Scientist: The target is a tetratricopeptide repeat-containing protein from an unclassified Arthrobacter, possibly a single domain of it.

Target sequence: MVQDALASGGSRAAQFKRGMVDGVHYLELVEPIKQLKREGQFDEALVLCYKAEAAEGDAGGREPAPWYTEQAAIVHRKLSQKDEEIAVLKGWLAKCPKAHRSGSRIAERLAKLEASK

Starting minibinder: NEALIQISISDKAPYHTYIVIVDKETGEIFKKMKKLKERDDLFDLIKSLNLSKFSSAKIIMDVVKSDGSDEYTEDDLKFMEKVKKLIKKLLN

Computed backbone of the complex, before any changes:
């Protein structure tokens, strides 16, 4: 009981910290990413998108959030980096549980992109 | 407890919606993905969440534009404000 309680407390605190990117929770990176995109700082926005995806993966959960992948795909498209856009979408699908892949907005975006090749 | 709440929704049908709620004290994560028939169905989806266990929340909202634009229409801004107000009403 005491040992379980201590482990649970430590596990909960560690879980929240796993979502941090340089002291900022990955969910709090949404506005910075938007702002970098508005300022045209696309390489910096991409770095934060990839870091946020990694932190979310470390923090757990069954399905990766699609938002950061979508932003990265949008930025790759603005930079005319079609192979990179495809790669980031495929990367998300590989991490997504199989049952949820085909119904996702990431799968929809990839299908449209590949149909236009 | 204080929450971080992310809500993203597609700007066109089908309205792909993604909700993440993180309890900042425990690190506990709740995730919900749903395709909505109408954009306004988001309000009922939000009412179905158990938000009363949180006393405060940072609300991170986006309407994801199909064309990749970072610009919101006036209707988008009004919609996002309504979502934030609803969430704040549902906190305890």
């Amino acid at each position: 009981m005491v040992q379980d309680a201590l482990a649970s407390g430590g596990s909960r605190a560690a879980q929240f910290k796993r979502g941090m990117v340089d002291g900022v929770h990955y969910l709090e990176l949404v506005e910075p990413i938007k702002q970098l995109k508005r300022e045209g700082q696309f390489d910096e926005a991409l770095v934060l998108c990839y870091k946020a995806e990694a932190a979310e993966g470390d923090a757990g959960g069954r399905e990766p959030a699609p938002w950061y992948t979508e932003q990265a795909a949008i930025v790759h498209r603005k930079l005319s980096q079609k192979d990179e856009e495809i790669a980031v979408l495929k990367g998300w699908l590989a991490k997504c549980p199989k049952a949820h892949r085909s119904g996702s907005r990431i799968a929809e975006r990839l299908a449209k992109l590949e149909a236009s090749k | 407890n204080e929450a971080l709440i992310q809500i993203s929704i597609s700007d066109k049908a089908p309205y792909h919606t993604y909700i993440v709620i993180v309890d900042k004290e425990t690190g506990e994560i709740f995730k919900k993905m749903k395709k909505l028939k109408e954009r306004d169905d988001l309000f009922d989806l939000i009412k179905s969440l158990n938000l009363s266990k949180f006393s405060s929340a940072k609300i991170i909202m986006d309407v994801v534009k199909s064309d990749g634009s970072d610009e919101y229409t006036e209707d988008d801004l009004k919609f996002m404000e309504k979502v934030k107000k609803l969430i704040k009403k549902l906190l305890n």

Every structure and outcome discussed here is computed rather than measured.

The first design puts isoleucine in place of Val64, which sits on the binder's fourth strand and only grazes the target's Trp67, Glu70 and Arg105. Does it retain, exceed or fall short of the starting design's predicted binding?

Colleague: It retains it. Isoleucine rests against target Trp67 and Glu70, but the extra packing brings no clear advantage, so valine stays.

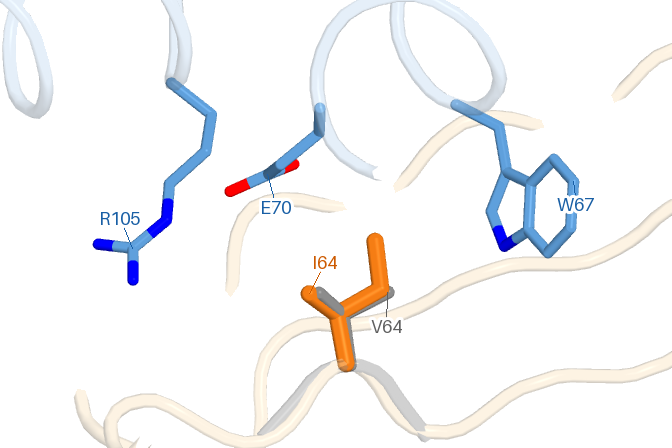
Isoleucine (orange) in place of binder Val64 (gray), with target Trp67, Glu70 and Arg105 (blue). In every panel, a dashed line is a polar contact in that particular model; some don't hold up in repeat predictions, and the text doesn't count them.

Scientist: On the second strand, binder His16 lies against target Arg105, hydrogen-bonds to it through the backbone, and also bonds to target Glu108. What does asparagine in its place do to the strength of the complex?

Colleague: Nothing notable is predicted. Asparagine reproduces those contacts, which suggests they don't need the histidine ring. The substitution isn't kept.

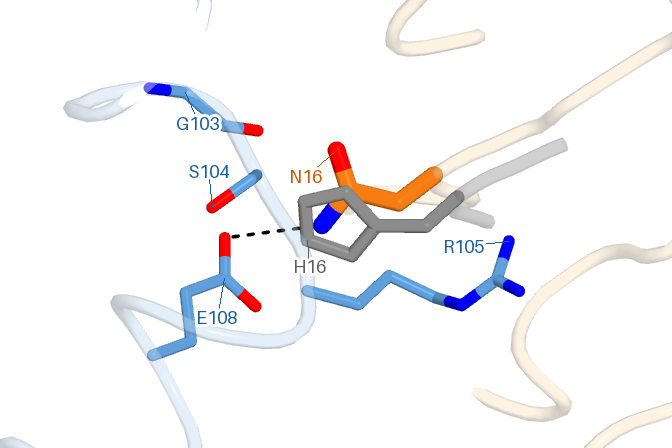
Asparagine in place of binder His16, with target Gly103, Ser104, Arg105 and Glu108.

Scientist: Binder Lys35, on the third strand, hardly reaches target Gly103. Would you expect glutamine in its place to destabilise the complex?

Colleague: No, predicted stability stays about the same, and lysine remains. Glutamine hydrogen-bonds to the backbone of Gly103, but binder Met61 and Asp62 lose contacts with target Lys34, perhaps cancelling the gain.

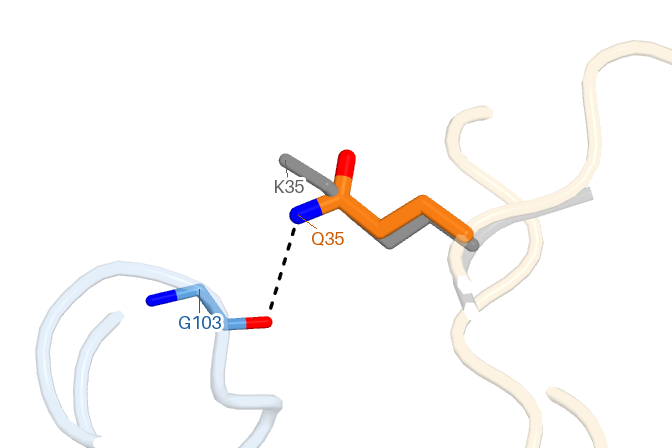
Glutamine in place of binder Lys35, with target Gly103.

Scientist: Take valine in place of Tyr72, a binder loop residue that hydrogen-bonds to target Lys34. Does predicted binding match, exceed or fall short of the best design so far?

Colleague: It roughly matches it. Valine makes no lasting contact with the target, so the tyrosine's bond seems dispensable. The starting design remains the best so far.

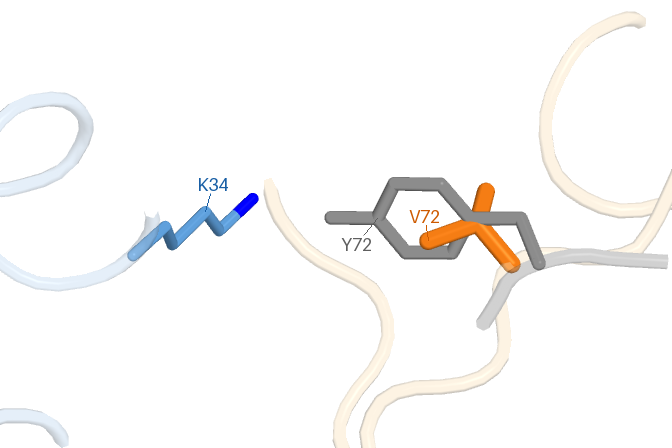
Valine in place of binder Tyr72, with target Lys34.

Scientist: Leu4, on the binder's first strand, nestles against target Phe16, His25, Leu27 and Glu28. What does tryptophan in its place do to the strength of the complex?

Colleague: Little, according to the predictions, so leucine stays. Tryptophan covers the same residues, while binder Tyr18 loses its hydrogen bond to the backbone of target Glu63. The patch appears to accept a larger hydrophobic group without rewarding it.

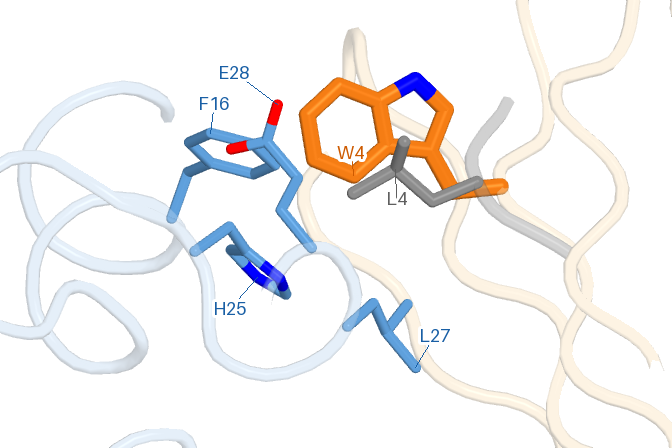
Tryptophan in place of binder Leu4, with target Phe16, His25, Leu27 and Glu28.

Scientist: Would you expect serine in place of Thr26, a binder loop residue leaning on target Arg12, to destabilise the complex?

Colleague: No, modelled stability is much the same. Serine still touches Arg12, although neighbouring binder Gly27 loses its backbone hydrogen bond to target Gln15. Threonine stays, but its methyl group probably matters little.

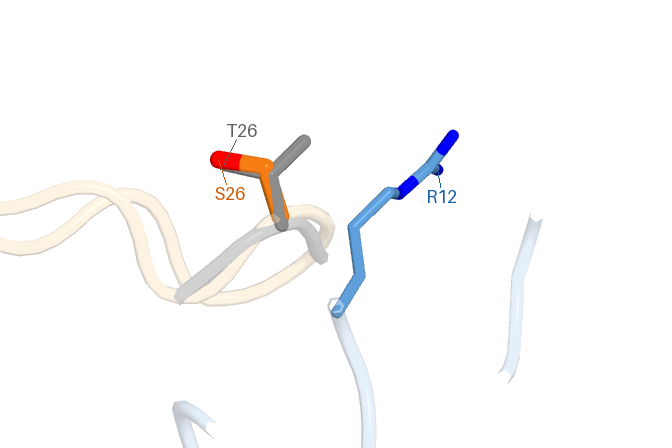
Serine in place of binder Thr26, with target Arg12.

Scientist: Binder Val22, on the second strand, contacts target Phe16, His25 and Leu27. With tyrosine in its place, is predicted binding retained, improved or reduced?

Colleague: Retained, and valine stays. Tyrosine touches only His25, and binder Lys24, Gly27 and Ile29 lose their contacts with target Phe16, Gln15 and Ala59, respectively. The contacts don't explain why this costs so little.

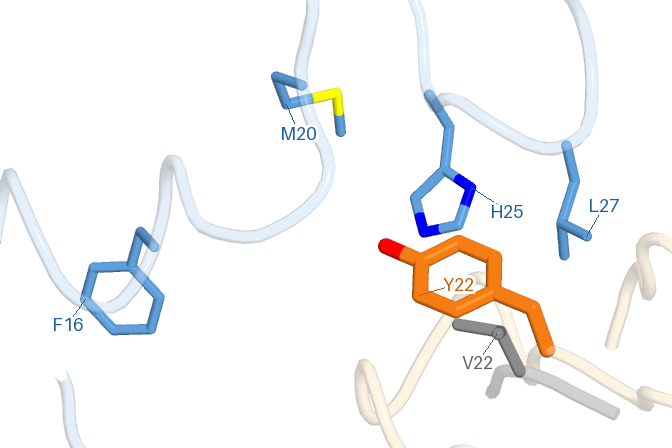
Tyrosine in place of binder Val22, with target Phe16, Met20, His25 and Leu27.

Scientist: On the fourth strand, binder Asp62 sits against target Lys34 and Trp67, with a salt bridge to the lysine and a hydrogen bond to the tryptophan. What does glycine in its place do to the strength of the complex?

Colleague: It is predicted to weaken it greatly, so it is dropped. Glycine has no stable contact with the target, and the backbone hydrogen bonds from binder Met61 to target Lys34 and binder Gly27 to target Gln15 disappear. Losing the side chain probably leaves Trp67 less covered, and glycine's flexibility may also loosen the strand.

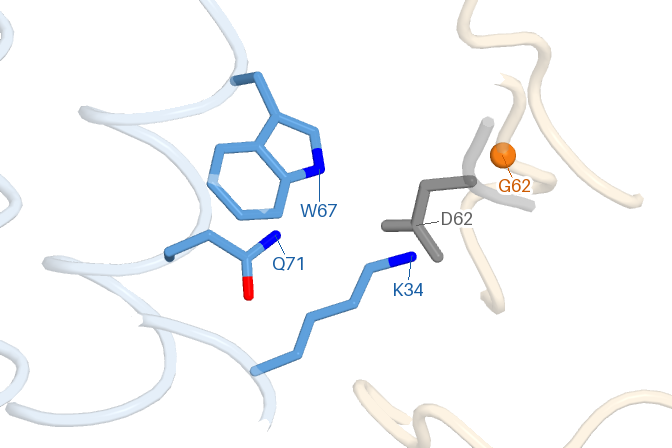
Glycine in place of binder Asp62, with target Lys34, Trp67 and Gln71.

Scientist: Gly68, in a binder loop, just brushes target Ile74 and Lys78. Would you expect serine in its place to destabilise the complex?

Colleague: No, computed stability hardly moves. Serine settles against Ile74 and hydrogen-bonds to target Arg77 and Arg109, while binder Asp70 gains a salt bridge with Lys78. A neutral hydroxyl's bonds may do little more than replace those to water. The substitution isn't carried forward.

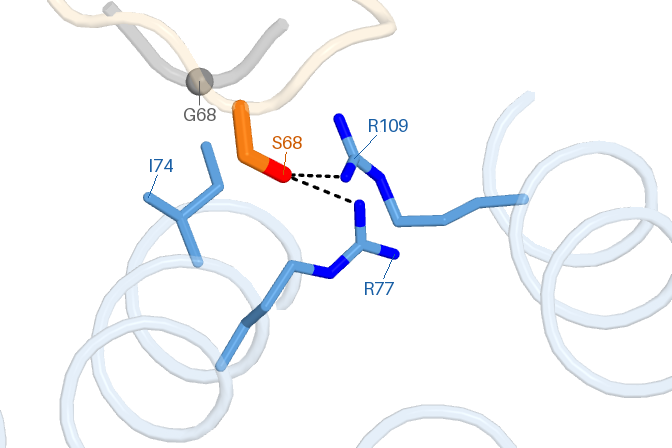
Serine in place of binder Gly68, with target Ile74, Arg77 and Arg109.

Scientist: Now histidine in place of binder Val22, the residue against target Phe16, His25 and Leu27. Does predicted binding match, exceed or fall short of the best design so far?

Colleague: It falls short, so valine stays. Histidine keeps those contacts and adds a hydrogen bond to His25, while binder Gly27 loses its bond to target Gln15. Tyrosine loses that bond too without penalty, so neither this loss nor size alone is a convincing cause. Holding a polar imidazole against Phe16 and Leu27 may be the cost.

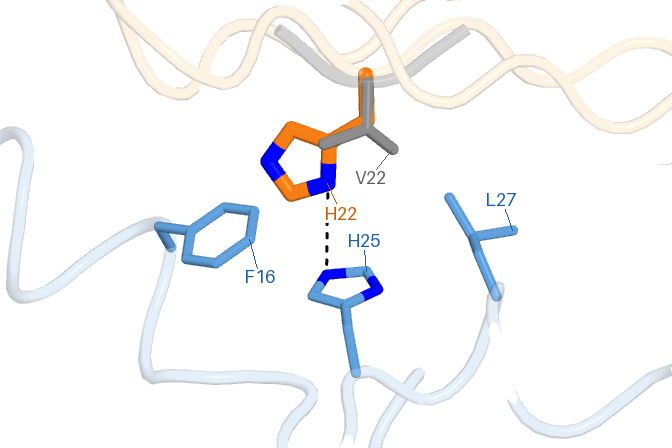
Histidine in place of binder Val22, with target Phe16, His25 and Leu27.

Scientist: Binder Val64 only skims target Trp67, Glu70 and Arg105. What does glutamate in its place do to the strength of the complex?

Colleague: Nothing notable in the predictions, and it isn't kept. Glutamate lies along Trp67 and Arg105 and forms a salt bridge with the arginine. Hydrogen bonds lost elsewhere, including that from binder Ser8 to the same arginine, may offset this.

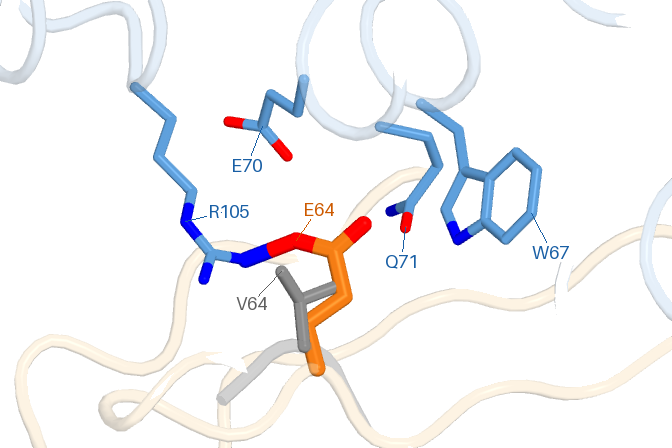
Glutamate in place of binder Val64, with target Trp67, Glu70, Gln71 and Arg105.

Scientist: Would you expect arginine in place of binder Asp62, the partner of target Lys34 and Trp67, to destabilise the complex?

Colleague: No, stability is predicted to stay about level, and aspartate remains. Arginine gives up the salt bridge and hydrogen bond but packs against target Val30 and Trp67. Elsewhere, binder Gln6 and Tyr18 gain hydrogen bonds while Ser8 and His16 lose some. Set beside glycine, this suggests that having a side chain to cover Trp67 or support the strand matters more than its charge.

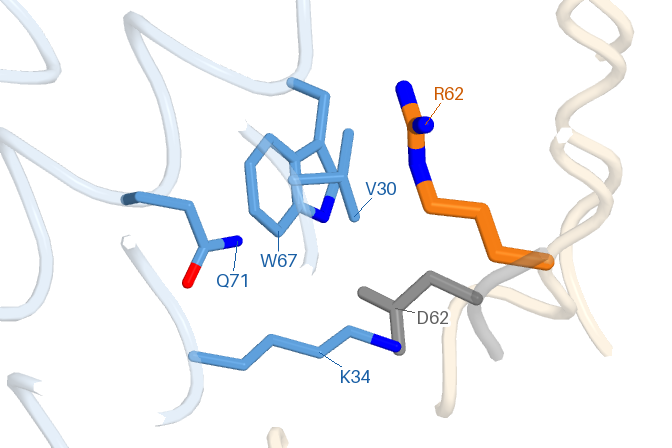
Arginine in place of binder Asp62, with target Val30, Lys34, Trp67 and Gln71.

Scientist: Consider aspartate in place of binder Gly68, which scarcely meets target Ile74 and Lys78. Does it retain, exceed or fall short of the predicted binding of the best design so far?

Colleague: It exceeds it and becomes the best design so far. Aspartate rests on Ile74 and forms salt bridges with target Arg77 and Arg109, and binder Val64 now packs against target Arg105. Serine reaches the same arginines without benefit, so the negative charge is the likely difference.

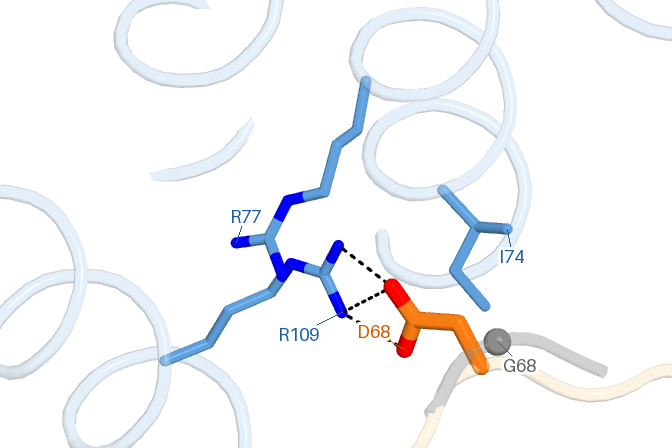
Aspartate in place of binder Gly68, with target Ile74, Arg77 and Arg109.

Scientist: With Asp68 carried forward, the binder gets threonine in place of Val20, a second-strand residue touching target Leu27. What does that do to the strength of the complex?

Colleague: It is predicted to strengthen it, making this the best design so far. Threonine still touches Leu27, and binder Gln6 gains a hydrogen bond to target Tyr68. Threonine has valine's branched shape with a hydroxyl replacing a methyl, which might help position Gln6, but its own contacts don't explain the gain.

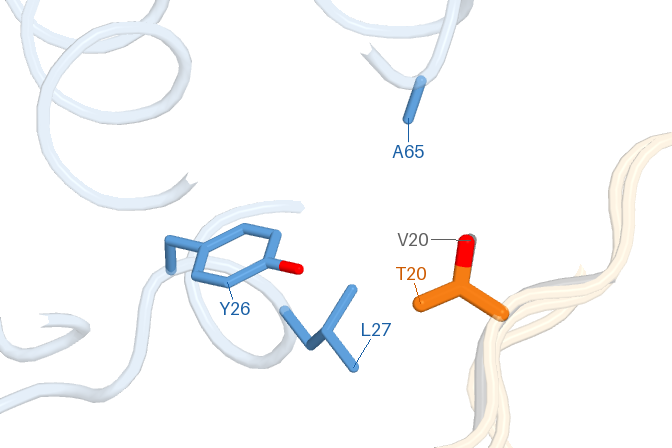
Threonine in place of binder Val20, with target Tyr26, Leu27 and Ala65.

Scientist: The binder now carries Thr20 and Asp68. Its Gln6, on the first strand, touches target Leu27 and bonds to Tyr68. Would you expect phenylalanine in its place to destabilise the complex?

Colleague: No, predicted stability is similar, so glutamine stays. The ring gives up the hydrogen bond and spreads across target Leu27, Val30 and Trp67. That looks like an even trade of polar for hydrophobic contact.

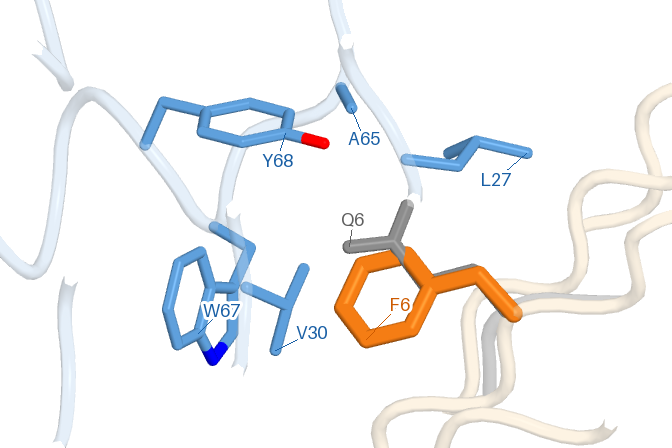
Phenylalanine in place of binder Gln6, with target Leu27, Val30, Ala65, Trp67 and Tyr68.

Scientist: Binder His16 now lies against target Ser104, Arg105 and Glu108, with hydrogen bonds to Gly103, Arg105 and Glu108. With glutamate in its place, is predicted binding retained, improved or reduced?

Colleague: Retained, and histidine stays. Glutamate keeps the packing on Ser104 and Arg105 and backbone bonding with the arginine, but lets go of Gly103 and Glu108. Binder Ser8 and Tyr18 also lose contact with Arg105. Asparagine keeps a backbone bond here too, which may explain the tolerance.

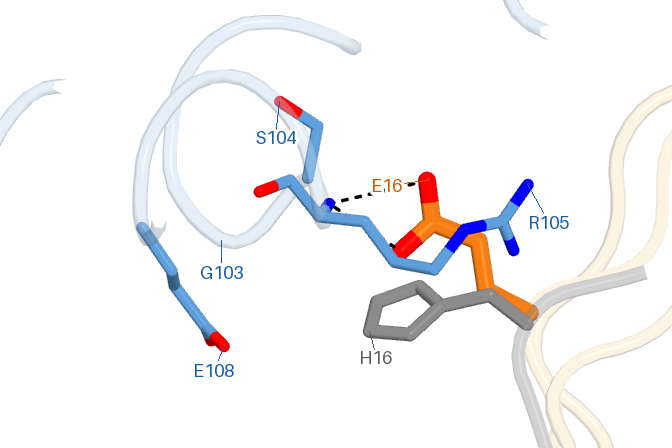
Glutamate in place of binder His16, with target Gly103, Ser104, Arg105 and Glu108.

Scientist: Lys24, in a binder loop, rests on target Phe16. What does arginine in its place do to the strength of the complex?

Colleague: Nothing notable is predicted, so lysine stays. Arginine holds on to Phe16 and adds a salt bridge with target Glu28. Competition from water may leave that pair worth little.

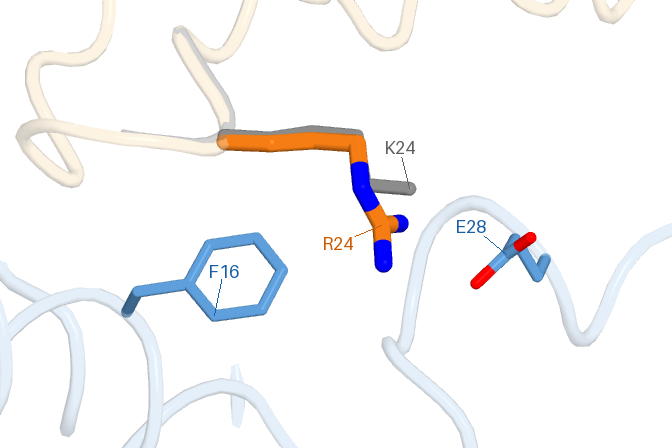
Arginine in place of binder Lys24, with target Phe16 and Glu28.

Scientist: On the third strand, binder Lys31 forms a salt bridge with target Glu56, and touches target Glu63 while bonding to its backbone. Would you expect tyrosine in its place to destabilise the complex?

Colleague: No, modelled stability is about the same, and lysine remains. Tyrosine lies against Glu63 and hydrogen-bonds to the backbone of target Pro64, which may make up for the lysine's lost bonds.

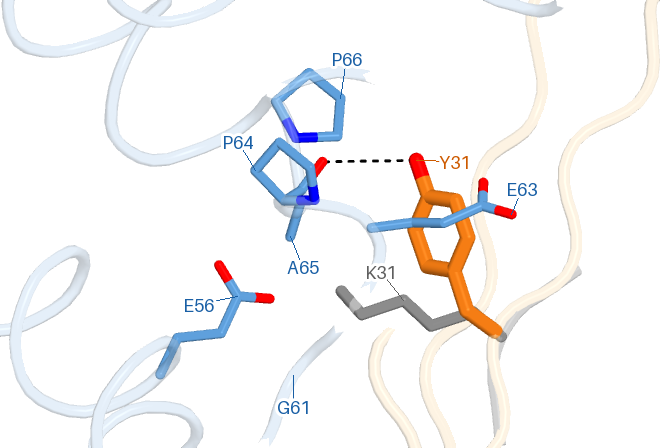
Tyrosine in place of binder Lys31, with target residues including Glu56, Glu63 and Pro64.

Scientist: Binder Met33, on the same strand, contacts target Glu63 and His100. With threonine in its place, does predicted binding match, exceed or fall short of the best design so far?

Colleague: It roughly matches it, so methionine stays. Threonine swaps that packing for a hydrogen bond to Glu63, and binder Lys31 stops packing against that glutamate. The changes seem to balance.

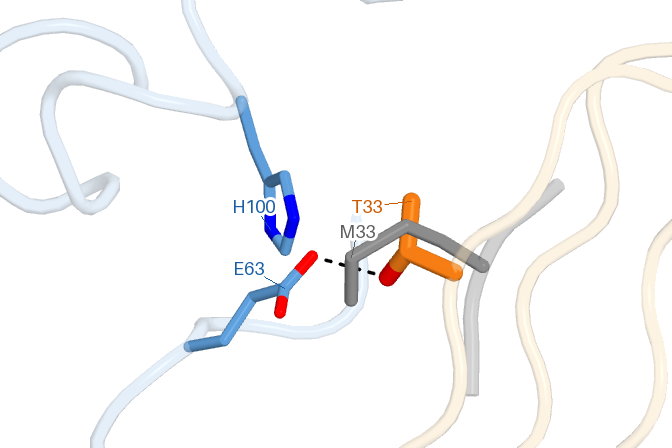
Threonine in place of binder Met33, with target Glu63 and His100.

Scientist: Which design is best overall?

Colleague: The binder with aspartate in place of Gly68 and threonine in place of Val20. It is predicted to bind far better than the starting design, and its interface is modelled with confidence.

Final sequence: NEALIQISISDKAPYHTYITIVDKETGEIFKKMKKLKERDDLFDLIKSLNLSKFSSAKIIMDVVKSDDSDEYTEDDLKFMEKVKKLIKKLLN

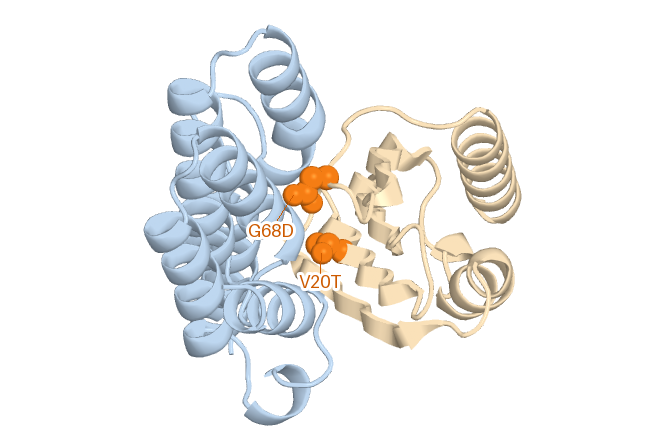
The final complex, with the target pale blue, the binder pale orange, and binder Thr20 and Asp68 as orange spheres.

Scientist: What does this target want from a binder?

Colleague: The predictions favor a negative charge at binder position 68, facing target Arg77 and Arg109, where neutral serine isn't enough. They also prefer threonine to valine at position 20, beside target Leu27, for less certain reasons.

Much of the modelled interface lies along the binder's strands. Its hydrophobic Leu4, Val22 and Ile60 cover the target patch of Phe16, His25, Leu27 and Val30. Binder position 62 appears to need a side chain that reaches target Trp67, and either aspartate or arginine serves. Binder Ser8, Ser10, His16, Tyr18 and Val64 surround target Arg105, with positions 16 and 64 tolerating quite different side chains. Binder Lys31, Lys58 and Asp70 pair with target Glu56, Glu28 and Lys37, respectively, although tyrosine can stand in at 31.

The predictions argue against glycine at binder position 62 above all, and against histidine at 22. They give no clear reward for extra bulk at 4, 6 or 64, or for new salt bridges from 24 or 64, so an added contact alone is a poor reason to expect tighter binding.